Engineer: How does a nanobody grip helices that mix greasy side chains with charged ones? The target is a RelE/ParE family toxin, from a type II toxin-antitoxin system of an unclassified Asticcacaulis.

Target: MTAKLLAQARADMRQAFNFIRAENPQAADNLITAIQKSISLIETKPFIGRFDPEDNTREWSIPRWPYVIVYRVRGENIDVLRVWHTRRDRFSDN

Starting nanobody, numbered sequentially: QVQLVESGGGLVQAGGSLRLSCAASRSISDFLLMGWYRQAPGKQRELVADIWIGGITNYADSVKGRFTIARDNAKNTAYLQMNSLKPEDTAVYYCNAEGAENPGEELWGQGTQVTVSS

Predicted structure:
Amino acid sequence: MTAKLLAQARADMRQAFNFIRAENPQAADNLITAIQKSISLIETKPFIGRFDPEDNTREWSIPRWPYVIVYRVRGENIDVLRVWHTRRDRFSDN
Amino acid sequence: QVQLVESGGGLVQAGGSLRLSCAASRSISDFLLMGWYRQAPGKQRELVADIWIGGITNYADSVKGRFTIARDNAKNTAYLQMNSLKPEDTAVYYCNAEGAENPGEELWGQGTQVTVSS
């Protein structure tokens, strides 16, 4: 299966990178690498993420990072919808 | 000040190939992404391809399978291999980079003309 970063996921990744880079450039690079590894895993095991039936989406928590990948499986394709910080993005919505 | 230097454009017959290069004018190792946009006369500028520091690539549907983007992080250089060129690929191609010295900074090259004759 092949994953595609949708516009909002790309924006989420930019925001996370720039936020972290201000204090620790190496950590910012490491986050992008960790996202890539998680996307590769999802391409191999598309149903590994926790299913949300209300949105028809899945969530994968990035190991050792406070970020989740929100994605949707559509036939042979995977749409990466969001890359959210687990505490900031979810709590700021509430 | 960092500038982007593009090279490799030119005139080519349909079905031919070109390789574009884009290098930062000074060595930096932390661009978040580098990529290519193109603009044909009378059209809006469109994303062709980009590549992120971790190696994630994205392609416009019109170029998938024909174009390949690559990145040499040590030289802060992106390459666009353009195969099976069509007259519709004729445009000015602009290099783009993000995440340089200032967070959120976006850099653009001057553009290089690619012309594909039928």
């Amino acid at each position: 299966m092949t994953a595609k970063l949708l516009a909002q996921a790309r924006a989420d990744m930019r925001q996370a990178f720039n936020f972290i880079r201000a204090e620790n450039p190496q950590a910012a690079d490491n986050l992008i690498t960790a996202i890539q590894k998680s996307i590769s895993l999802i391409e191999t095991k598309p149903f590994i993420g926790r299913f949300d039936p209300e949105d028809n989406t899945r969530e994968w928590s990035i190991p050792r990072w406070p970020y989740v990948i929100v994605y949707r499986v559509r036939g042979e394709n995977i749409d990466v919808l969001r890359v959210w910080h687990t505490r900031r993005d979810r709590f700021s919505d509430n | 000040q960092v500038q982007l230097v593009e090279s490799g454009g030119g005139l080519v017959q349909a079905g031919g190939s070109l390789r574009l290069s884009c290098a930062a004018s000074r060595s930096i190792s932390d661009f978040l992404l580098m990529g290519w946009y193109r603009q044909a006369p009378g059209k809006q500028r469109e994303l062709v391809a980009d590549i992120w520091i971790g190696g994630i690539t994205n392609y416009a549907d019109s170029v998938k399978g024909r174009f390949t983007i690559a990145r040499d992080n040590a030289k802060n250089t992106a390459y666009l291999q353009m195969n099976s060129l069509k007259p519709e690929d004729t445009a000015v191609y602009y290099c783009n980079a993000e995440g340089a010295e200032n967070p959120g900074e976006e850099l653009w090259g001057q553009g290089t003309q690619v012309t594909v004759s039928s």

Analyst: It has to cover the hydrophobic groups while giving nearby charges partners. Every structure and binding effect here is computed, not measured.

Engineer: Do the nanobody mutations Ile53 to Leu in CDR2 and Ala100 to Lys in CDR3 strengthen or weaken the complex?

Analyst: They strengthen it greatly, by prediction. Leu53 keeps the contact with target Ile32 and adds Asp29. Ala100 offered a backbone hydrogen bond to target Arg21; Lys100 lies against Phe17 and Arg21 and forms a salt bridge with Asp29. Lysine's greasy stem and charged tip plausibly suit this mixed surface, though neither mutation is isolated. This becomes the parent sequence.

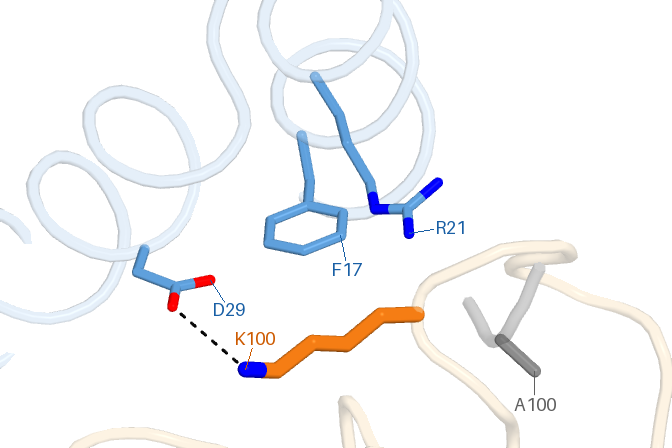
Ala100 to Lys beside target Phe17, Arg21 and Asp29, with the old side chain gray, the new orange and target residues blue. Only one of the repeated predictions is pictured each time, with dashes for its possible hydrogen bonds; the description keeps to bonds found in a majority of the models.

Engineer: Is Leu33 to Phe in CDR1, with Asp50 to Ser and Leu53 to Tyr in CDR2, an improvement?

Analyst: No, a large predicted regression, with no reliable pose. Serine cannot replace Asp50's salt bridge to target Arg10, and the rings may crowd positions where Leu33 grazed target Arg14 and Leu53 met Asp29 and Ile32.

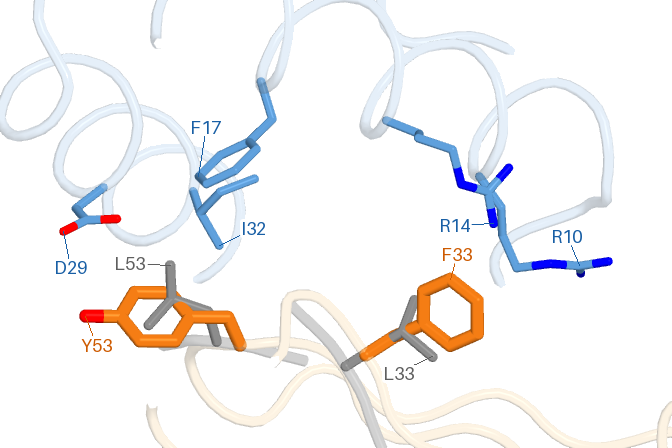
Leu53 to Tyr and Leu33 to Phe near target Arg10, Arg14, Asp29 and Ile32.

Engineer: Is the variant with Leu32 to Val in CDR1 and Gly104 to Ser in CDR3 stronger or weaker?

Analyst: Much weaker, as modelled, and its placement is uncertain. Leu32 rested on target Phe17 and Ile32, which shorter valine may not reach. Gly104 only brushed target Arg14, but serine could constrain the loop.

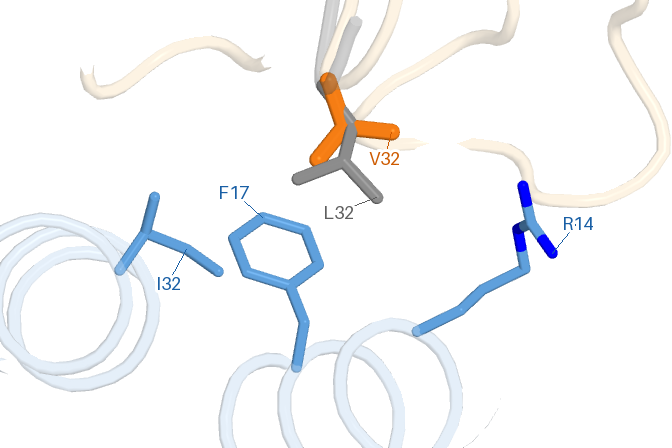
Leu32 to Val near target Arg14, Phe17 and Ile32.

Engineer: Would Leu32 to Tyr, Asp50 to Tyr and, in CDR2, Asn58 to Asp be preferred?

Analyst: No, the parent sequence is predicted to bind far better, and the variant finds no convincing pose. It loses the charge facing target Arg10 and brings a hydroxyl toward hydrophobic Phe17. Asn58 also hydrogen-bonded to the backbone of target Leu5, and aspartate lacks its side-chain donor.

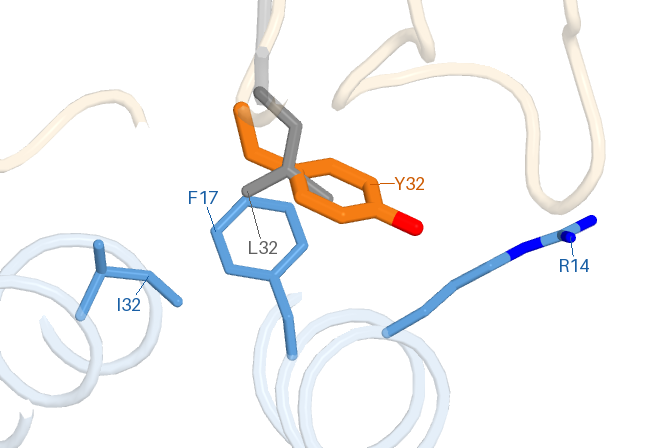
Leu32 to Tyr near target Arg14, Phe17 and Ile32.

Engineer: What do Leu33 to Asn and, in CDR2, Gly54 to Arg and Ile56 to Val do to the complex?

Analyst: They weaken it sharply in the prediction, leaving no dependable pose. Valine shortens a side chain that met target Leu5, Gln36 and Ile39. Arginine may not fit where Gly54 skimmed target Thr33 and Gln36, while Asn33 makes a marginal contact position polar.

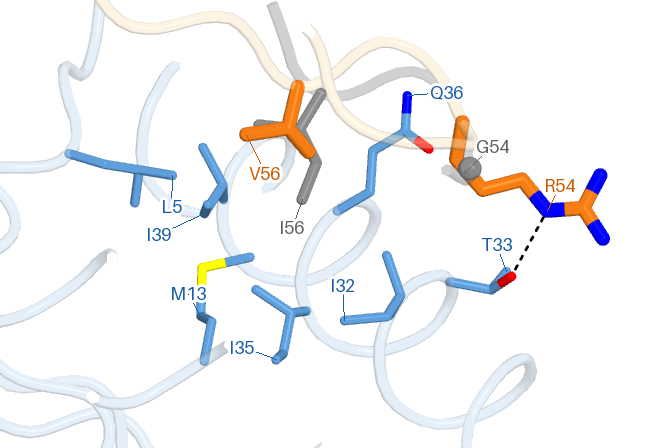
Ile56 to Val and Gly54 to Arg near target Leu5, Thr33, Gln36 and Ile39.

Engineer: Do Leu32 to Trp, Asp50 to Ala and, in CDR2, Tyr59 to Ile improve binding?

Analyst: No, computed binding falls steeply, and no pose is trustworthy. Tryptophan may be too bulky beside target Phe17, and alanine cannot pair with Arg10. Tyr59 hardly reached target Lys4.

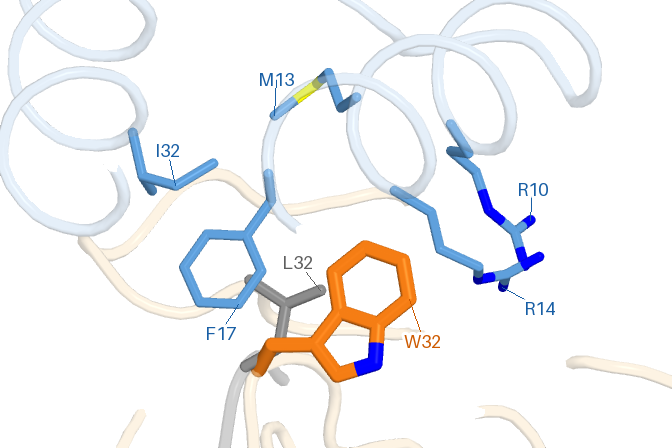
Leu32 to Trp near target Met13, Phe17 and Ile32.

Engineer: Do Leu32 to Phe, Ile56 to Ser and Lys100 to Ala make a stronger or weaker binder?

Analyst: A far weaker one, by prediction. Phe32 adds target Met13 and Arg14 to leucine's contacts, but Ser56 retains only a glancing touch on Gln36. Ala100 hydrogen-bonds through its backbone to target Asn18 and loses the Asp29 salt bridge. The pose shifts, and Asp50 parts from target Arg10.

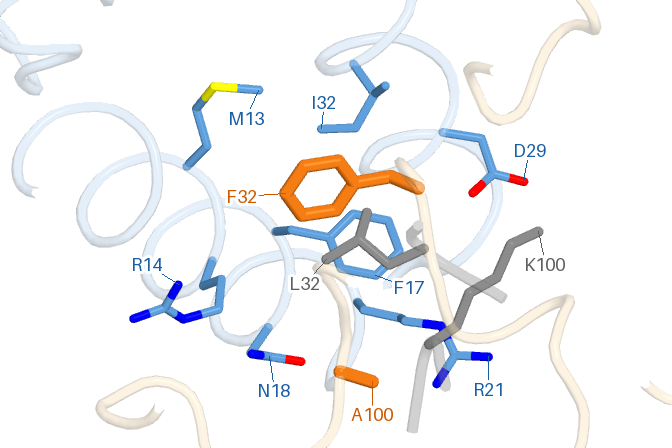
Leu32 to Phe and Lys100 to Ala near target Met13, Phe17, Asn18 and Asp29.

Engineer: Would Leu53 to Lys, with Glu101 to Lys in CDR3, be preferred?

Analyst: No, the prediction heavily favors the parent sequence and cannot place the variant. Lys53 might reach target Asp29 but brings charge against Ile32. Glu101 sat at the fringe of target Arg21, which could repel a lysine.

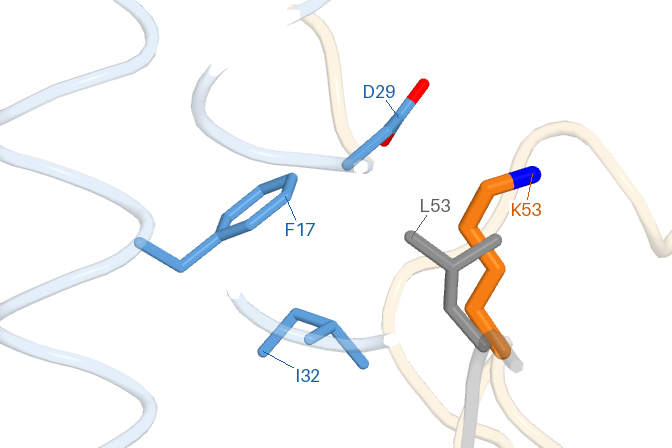
Leu53 to Lys near target Phe17, Asp29 and Ile32.

Engineer: Do Trp52 to Asp in CDR2, Ile56 to Asn and Glu101 to His strengthen or weaken the complex?

Analyst: They are expected to weaken it severely, with no credible pose. Trp52 covered target Arg10 and Met13, and Ile56 reached Leu5 and Ile39. Small polar replacements probably forfeit that packing; position 101 was peripheral.

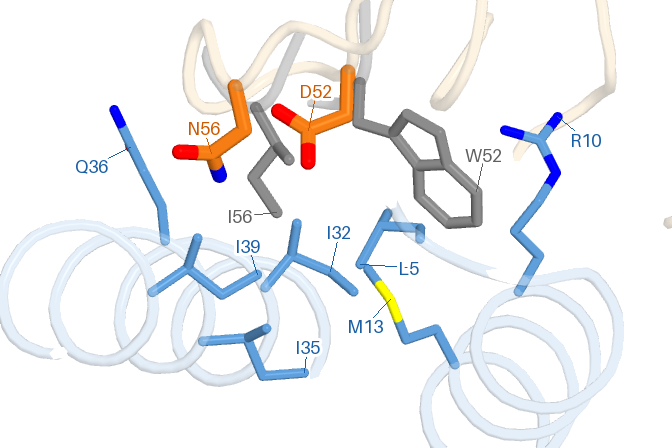
Ile56 to Asn and Trp52 to Asp, overlaid on the parent sequence's pose, near target Leu5, Arg10, Met13 and Ile39.

Engineer: Is Asp50 to Ser, with Pro103 to His in CDR3, an improvement?

Analyst: No, a large modelled regression. Ser50 has no lasting contact in place of the bridge to target Arg10. Pro103 nestled against target Arg14, Phe17 and Asn18, whereas histidine merely grazes Asn18. Either loss could matter.

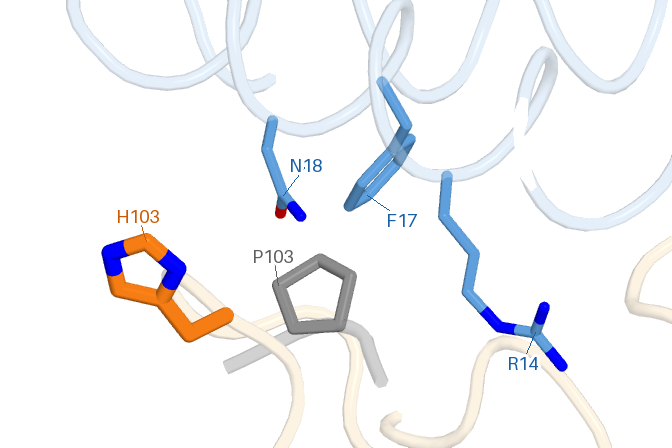
Pro103 to His near target Arg14, Phe17 and Asn18.

Engineer: Are Gly54 to Ala and Gly55 to Asp in CDR2, with Gly99 to Leu in CDR3, stronger or weaker together?

Analyst: Stronger, by prediction, so all three enter the parent sequence. Ala54 settles against target Ile32 and Thr33, plausibly filling a small gap left by glycine. Asp55 and Leu99 make no persistent contact, but replacing glycines might stiffen the loops, so credit stays unassigned. Meanwhile, Leu32 loses target Ile32, and Ile56 loses target Ile39.

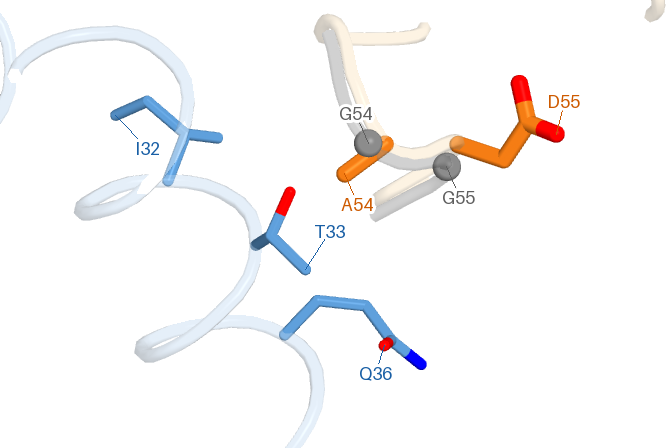
Gly54 to Ala and Gly55 to Asp near target Ile32, Thr33 and Gln36.

Engineer: Would Asp50 to Glu, with Glu98 to Leu in CDR3 and Lys100 to Leu, be preferred?

Analyst: No, the parent sequence is far ahead in predicted binding, and the variant's pose is unresolved. The leucines cannot form the salt bridges from Glu98 to target Arg14 and Lys100 to target Asp29. Glu50 keeps its charge, but its extra length may misplace it.

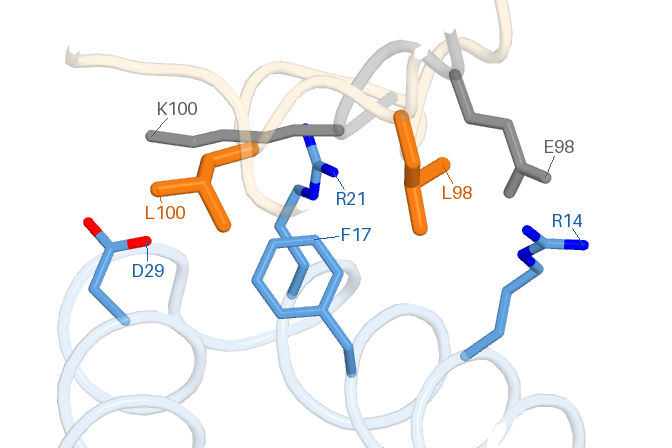
Lys100 to Leu and Glu98 to Leu near target Arg14, Phe17 and Asp29.

Engineer: Does Leu32 to Phe, with Glu106 to Gln in CDR3, strengthen or weaken the complex?

Analyst: Neither; computed binding is about level, and the parent sequence stays. Phe32 keeps target Phe17 and adds Arg14 and Ile32, while position 106 remains out of steady contact. Phenylalanine seems tolerated, suggesting that its earlier companions, Ser56 and Ala100, caused that variant's loss.

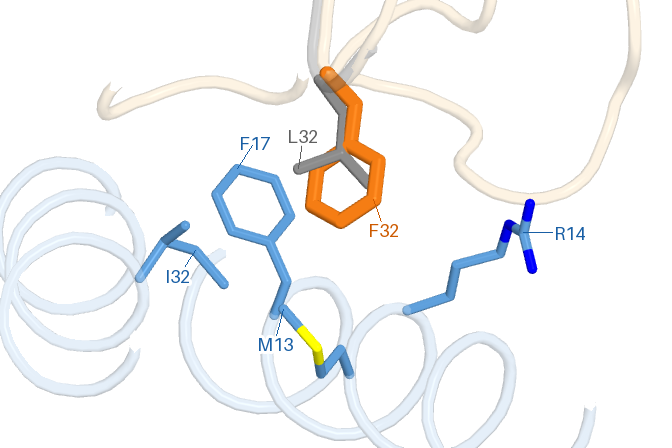
Leu32 to Phe near target Met13, Arg14, Phe17 and Ile32.

Engineer: Do Leu33 to Arg and Glu101 to Ser improve binding?

Analyst: No, they bring a predicted regression. Where leucine only grazed target Arg14, Arg33 puts positive charge near both Arg10 and Arg14. That repulsion probably outweighs Ser101's new backbone hydrogen bond to target Arg21.

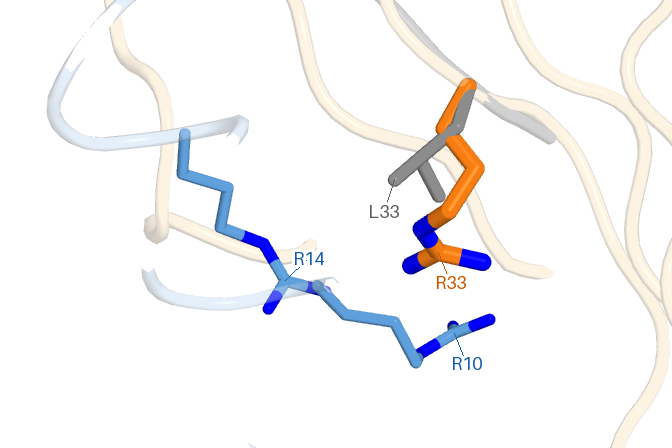
Leu33 to Arg near target Arg10 and Arg14.

Engineer: Is the variant with Trp52 to Asp, Ala54 to Val and Ile56 to Phe stronger or weaker?

Analyst: Far weaker, as modelled, without a reliable pose. The ring covering target Arg10 and Met13 is gone again, and the larger residues may crowd target Ile32, Thr33 and Gln36.

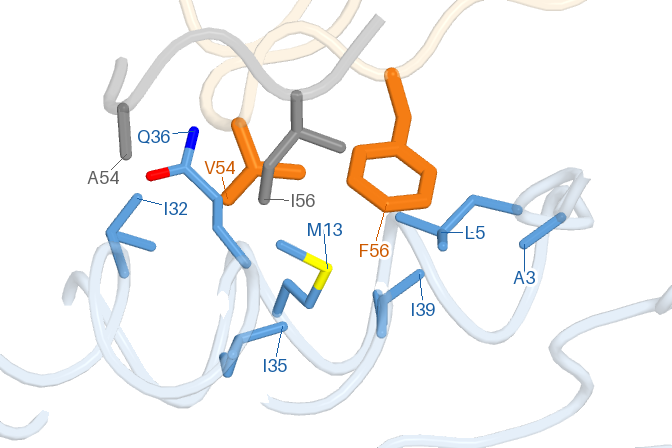
Ile56 to Phe and Ala54 to Val near target Leu5, Ile32 and Gln36.

Engineer: Would Leu53 to Phe, Pro103 to Val and Gly104 to Asp be preferred?

Analyst: No, the parent sequence is expected to bind better. Phe53 keeps target Asp29 and Ile32, but neighboring Ala54 loses target Thr33. Val103 trades target Arg14 for Phe17, and Asp104 makes no stable contact. These shifts do not clearly explain the decline.

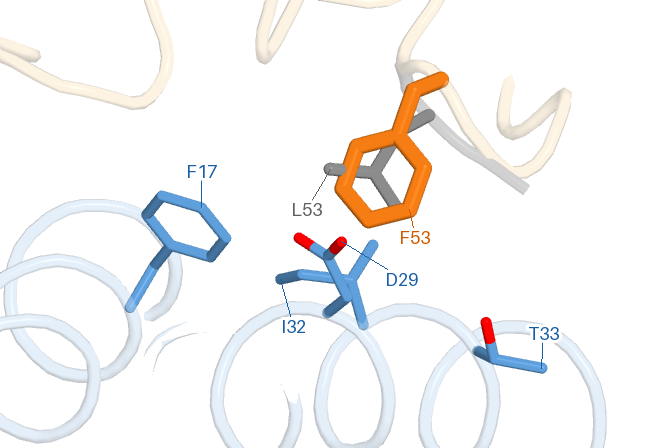
Leu53 to Phe near target Phe17, Asp29, Ile32 and Thr33.

Engineer: Which design is best overall?

Analyst: The one carrying Leu53, Ala54, Asp55, Leu99 and Lys100. It is predicted to bind far better than the start, with a confidently modelled interface.

Its sequence: QVQLVESGGGLVQAGGSLRLSCAASRSISDFLLMGWYRQAPGKQRELVADIWLADITNYADSVKGRFTIARDNAKNTAYLQMNSLKPEDTAVYYCNAELKENPGEELWGQGTQVTVSS

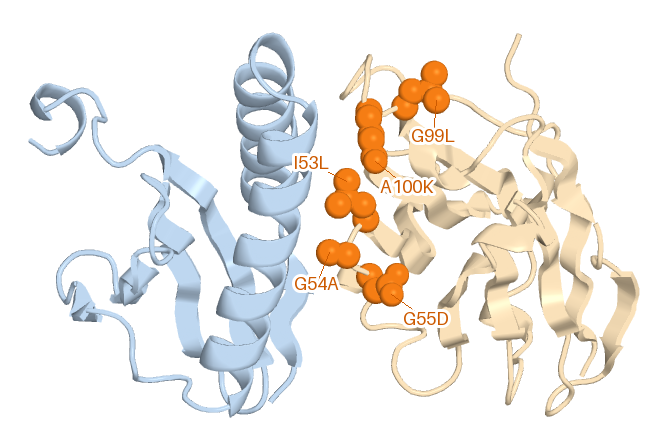
The final complex, target pale blue and nanobody pale orange, with side chains that differ from the start as orange spheres.

Engineer: What does this target want from a binder?

Analyst: The predictions favor complementary charges around fitted hydrophobic packing. Nanobody Asp50, Glu98, Lys100 and framework Asp61 pair with target Arg10, Arg14, Asp29 and Lys4, respectively. The packing calls for leucine or phenylalanine at 32 against target Phe17, Trp52 over Met13, Leu53 and small Ala54 against Ile32, Ile56 on Gln36, and Pro103 beside Arg14 and Asn18. Asn58 hydrogen-bonds to the backbone of target Leu5.

Because mutations came in groups, single-position lessons remain inferences. Still, the predictions argue against replacing Asp50 or Lys100, putting small polar residues at 52 or 56, enlarging 54 beyond alanine, and placing positive charge near the target's arginines.